# Varying a nanobody against a Fur family regulator

The target is a Fur family transcriptional regulator from Bacteroidota, or possibly one domain of it. The site on it combines helices near the start of the chain with strands and loops from further along.

Target sequence: MSEELPVILERKNIKPTAMRLLVLDFLMNQPSAISLTDLEKGLEPCDRITVYRALKKFEESGLVHHIDDGTGITKYAFCAEECNPGHHHDLHVHFFCNTCKQTSCLPKTQIPQVSLPEGFHKEEVSLVVKGTCNLCYTLQ

Starting binder, a 124-residue nanobody: QLQLVESGGGLVQAGGSLRLSCTASGRTYNMGWFRQGPGKEREFVASIWGVLDYTYYADSVKGRFTISRDNAKNTLYLQMNSLKSEDTAVYYCAKIKVYGGYLEKPTPSTVDVWGKGTRVTVSS

Every structure and binding outcome here is computed, not measured. Numbering is sequential along each chain and follows no antibody scheme.

In the starting model, binder Y29 and V51 rest against target F26, binder W49 and L103 against target P31, and binder Y54, Y56 and L103 against target L135. Each variant is compared with the running best, initially this starting design.

## G to V at position 50, G to N at position 101

Predicted affinity after these changes stands below that of the running best. Beforehand, binder G50 grazes target Q30 and P31, and binder G101 hydrogen-bonds to target C105, backbone to backbone. The variant has no reliable pose, so its contacts are unknown, and neither change can be singled out.

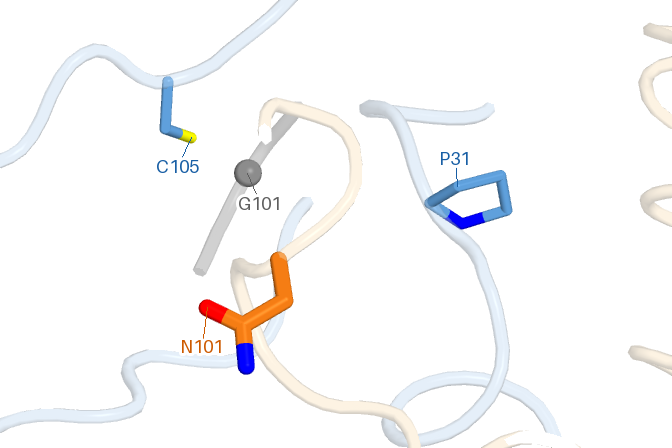
G to N at position 101, laid onto the earlier design's pose, with the old side chain gray, the new one orange and target P31 and C105 blue. Each close-up shows one of several predicted models, with close polar atoms joined by dashes; a bond that most other predictions lack is treated as absent in the text.

## Y to K at position 29, G to L at position 50

With this pair, the nanobody is predicted to be a far poorer binder than the running best. Binder Y29 lies against target F26 and N29, and a flexible, charged lysine may be a poor substitute for its flat ring. That is only an inference, since position 50 also changes and the variant cannot be placed with confidence.

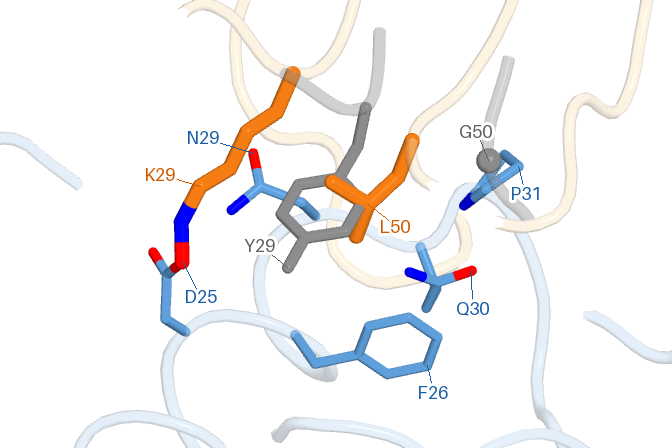
Y to K at position 29 and G to L at position 50, with target D25, F26, N29, Q30 and P31.

## G to L at position 50, L to I at position 103

This variant shows poorer predicted binding. Binder L103 sits against target P31 and L135, and its backbone hydrogen-bonds to target N134. Isoleucine is similarly greasy but branches closer to the backbone, which could spoil that fit. With a second change and no dependable pose, the cause stays open.

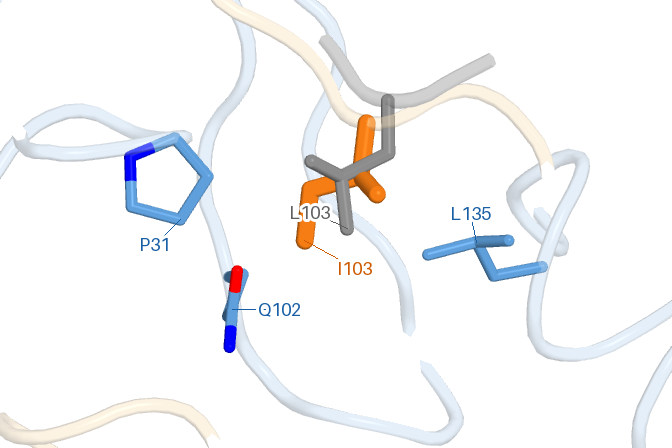
L to I at position 103, with target P31, Q102 and L135.

## V to I at position 51

In the modelled complex, V to I at position 51 is an affinity-neutral change. Both side chains lean on target F26, and the backbone hydrogen bond to target Q30 survives. The extra carbon seems to add nothing, and valine stays.

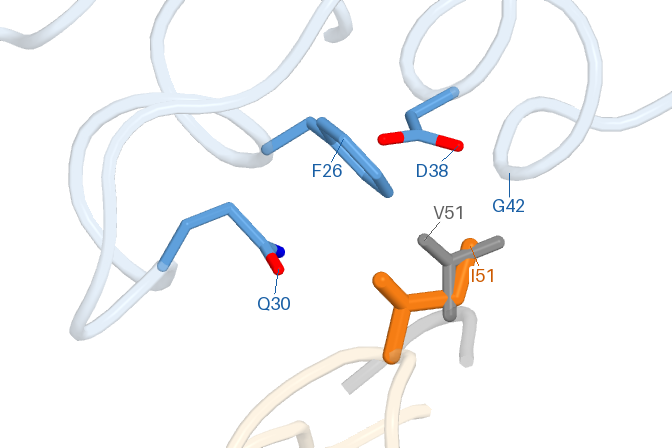
V to I at position 51, with target F26, Q30, D38 and G42.

## K to F at position 105

With K to F at position 105, binding is expected to persist about unchanged. The binder's lysine has no lasting contact with the target, and phenylalanine only brushes target L135. A hydrophobic ring generally helps when it is buried, and this one probably sits too far out.

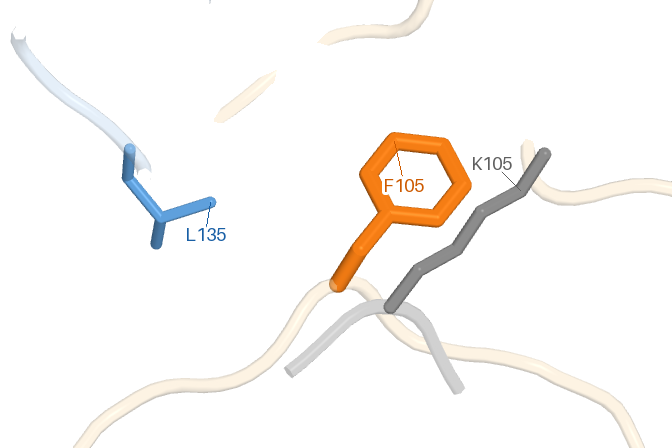
K to F at position 105, with target L135.

## Y to R at position 56, G to N at position 101

According to the prediction, these changes make the binder worse at holding the target. Arginine puts a charge where binder Y56 meets the hydrophobic target L135, while asparagine may disturb the backbone bond from binder position 101 to target C105. Either could matter, but the pose is too uncertain to tell.

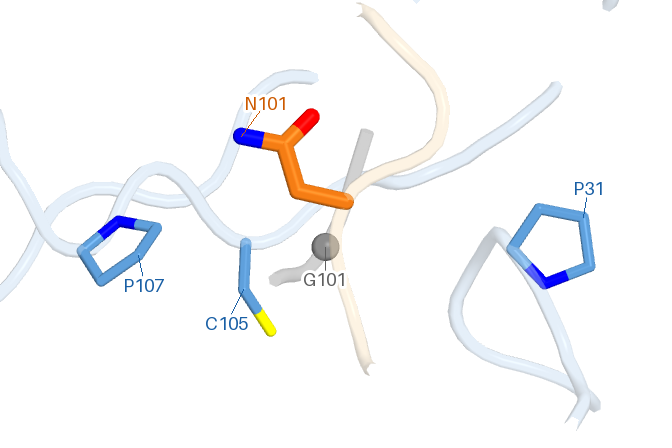
G to N at position 101, with target P31, C105 and P107.

## R to K at position 27, G to L at position 50

Computed affinity after this pair falls below that of the running best. Binder R27 hydrogen-bonds to the backbone of target G42, and lysine keeps its charge with less reach. Like the earlier pairs containing binder L50, this one yields no trustworthy pose. That casts suspicion on the leucine without isolating it.

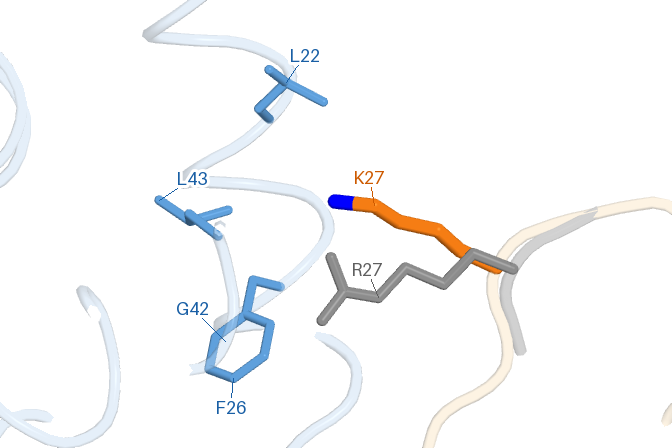
R to K at position 27, with target L22, F26, G42 and L43.

## L to G at position 52

With glycine at position 52, the binder is predicted to be on par with the running best. The leucine only skims target Q102, and glycine loses that touch. Elsewhere, binder V98 settles against target Q30 while binder V51 loses its backbone hydrogen bond to that residue, shifts that may offset each other. The starting design remains the running best.

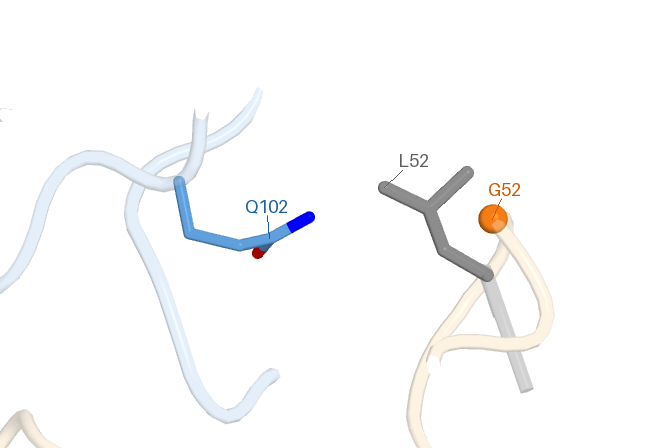
L to G at position 52, with target Q102.

## W to T at position 49, Y to R at position 99

This variant shows better predicted binding and becomes the running best, so both changes carry forward. Binder W49 presses on target P31, which the smaller threonine hardly reaches. Binder Y99 has no stable contact, while arginine lightly touches target M28 and Q30. These contacts do not explain the gain, and the credit belongs to the pair.

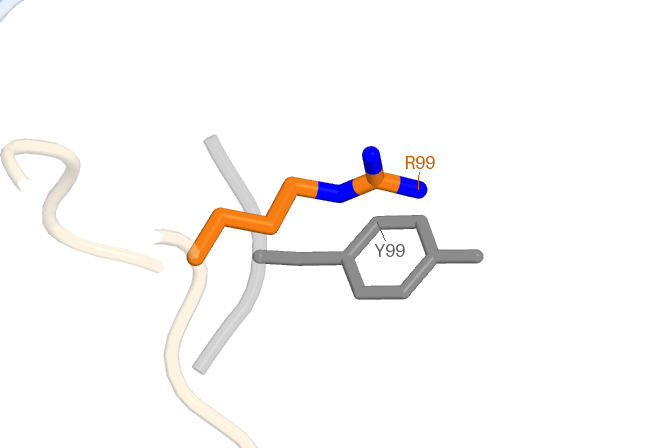
Y to R at position 99, with no target residue close enough to be drawn.

## G to T at position 50, G to S at position 101

In the modelled complex, this pair is affinity-reducing. Binder T50 rests on target Q30, binder Y56 gains contact with target C136, and binder K95 hydrogen-bonds to target N29.

However, G101 in the running best bonds backbone to backbone with target Q30 and C105, whereas serine merely lies against target C105. Binder V51 also loses its backbone bond to target Q30. The lost hydrogen bonds plausibly outweigh the new contacts.

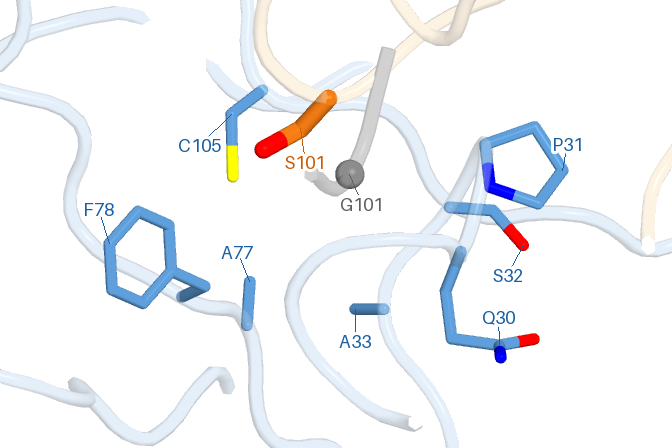
G to S at position 101, with target Q30, P31, S32, A33, A77, F78 and C105.

## R to L at position 99, G to Y at position 101

For this variant, binding is expected to deteriorate. Binder L99 gives up arginine's light contact with target M28 and Q30. Binder Y101 lies against target A80, C105 and P107 and hydrogen-bonds to the backbone of target A80. It keeps glycine's backbone bond to target C105 but loses the one to target Q30. Added packing may be a poor trade for glycine's close fit, though position 99 could also contribute.

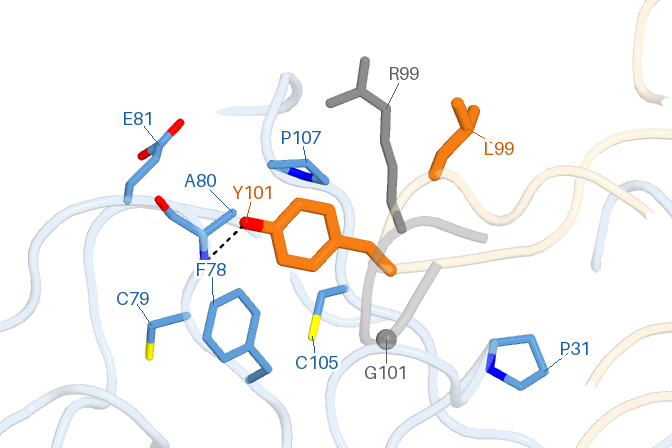
G to Y at position 101 and R to L at position 99, with target residues including A80, C105 and P107.

## R to L at position 27

According to the prediction, R to L at position 27 makes the binder no better or worse at holding the target. Leucine makes no lasting contact, so the hydrogen bond to target G42 disappears, as does one from binder K62 to the backbone of target L139. Both look dispensable, perhaps because water can replace them. The change is not kept.

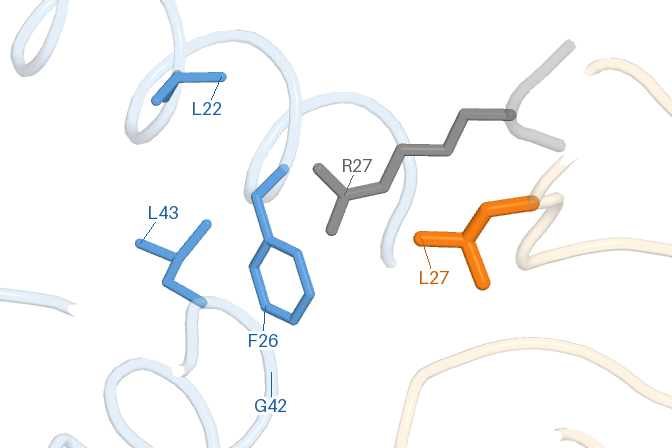
R to L at position 27, with target L22, F26, G42 and L43.

## G to F at position 50

Predicted affinity after G to F at position 50 stands level with that of the running best. Where glycine grazes target Q30 and P31, phenylalanine nestles against target F26 and G42, and its backbone bonds to target Q30. Binder V51 gains contact with target K41, and binder L52 with target Q102.

A large residue can therefore fit here, at least in this background, so size alone is a poor explanation for the earlier losses involving this position. The added contacts bring no clear gain, and glycine stays.

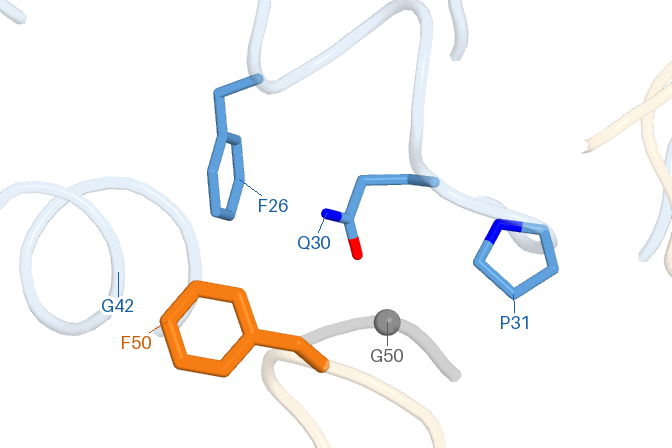
G to F at position 50, with target F26, Q30, P31 and G42.

## G to A at position 100

With alanine at position 100, the nanobody is predicted to be a better binder than the running best, and the change is kept. Binder G100 only skirts target L27, M28, Q30 and F78, while alanine sits against target M28 and F78. Its methyl group probably fills a small hydrophobic gap and may also steady the loop.

Elsewhere, binder V51 gains contact with target I34 and binder L103 with target Q102, while binder Y56 and K62 let go of target L139.

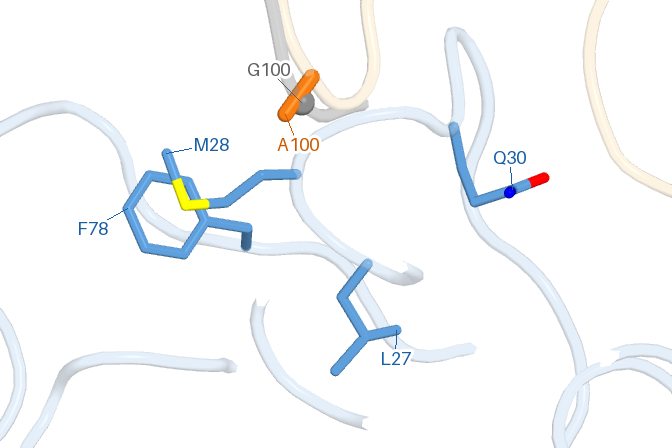
G to A at position 100, with target L27, M28, Q30 and F78.

## Y to H at position 56

The variant with Y to H at position 56 shows poorer predicted binding and is set aside. Histidine still meets target L135, but binder Y54 loses contact with target C100 and L135, and binder V51 with target I34. The larger, less polar tyrosine ring may help hold these other residues in place.

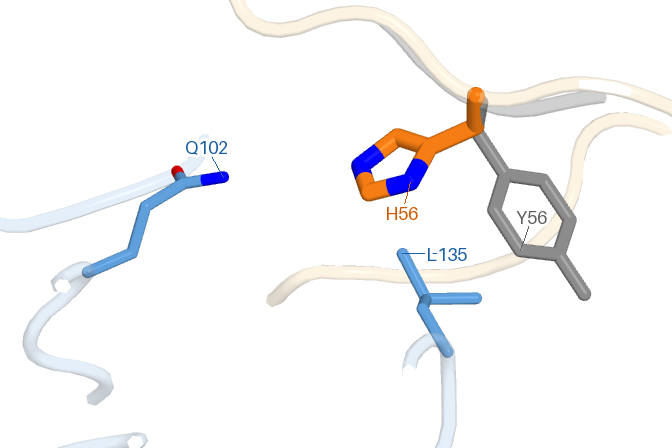
Y to H at position 56, with target Q102 and L135.

## The overall best design

The top design of the series carries W to T at position 49, Y to R at position 99 and G to A at position 100. Its predicted binding is far better than the starting design's, with moderate confidence in the modelled interface.

Final sequence: QLQLVESGGGLVQAGGSLRLSCTASGRTYNMGWFRQGPGKEREFVASITGVLDYTYYADSVKGRFTISRDNAKNTLYLQMNSLKSEDTAVYYCAKIKVRAGYLEKPTPSTVDVWGKGTRVTVSS

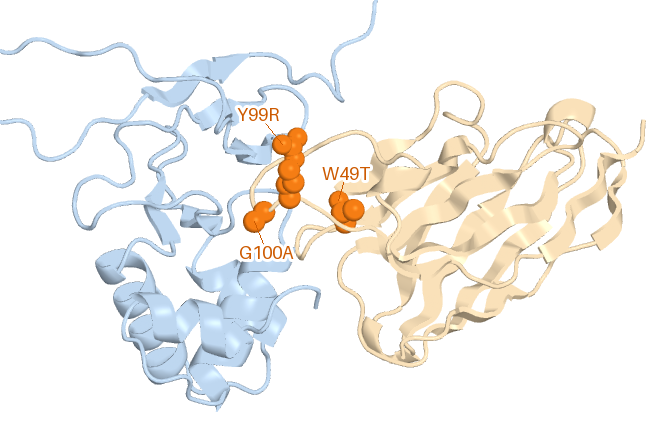
The whole final complex, with the target pale blue, the binder pale orange and the side chains that differ from the start as orange spheres.

## What this target wants from a binder

The predictions favor a binder loop at positions 100 to 103 that lies close enough to pair its backbone with the target's. Alanine at binder position 100 offers a small hydrophobic side chain to target M28 and F78, and glycine at 101 bonds to target Q30 and C105. Binder Y102 and L103 bond to the backbone of target P31, while their larger side chains cover target L106 and L135, respectively.

Around that loop, the models favor aromatic and hydrophobic support: binder Y29 and valine or isoleucine at 51 against target F26, and binder Y54 and Y56 against target L135. Binder T49 and R99 are favored as a pair, even though the arginine ends up near the like charge of target K108.

The predictions argue against histidine at binder position 56 and against replacing binder G101 or Y29, though those two only ever change alongside another residue. The same caveat applies to valine, leucine or threonine at binder position 50, where phenylalanine is tolerated. The single changes at binder positions 27, 52 and 105 make little predicted difference, which suggests those side chains carry little of the interface.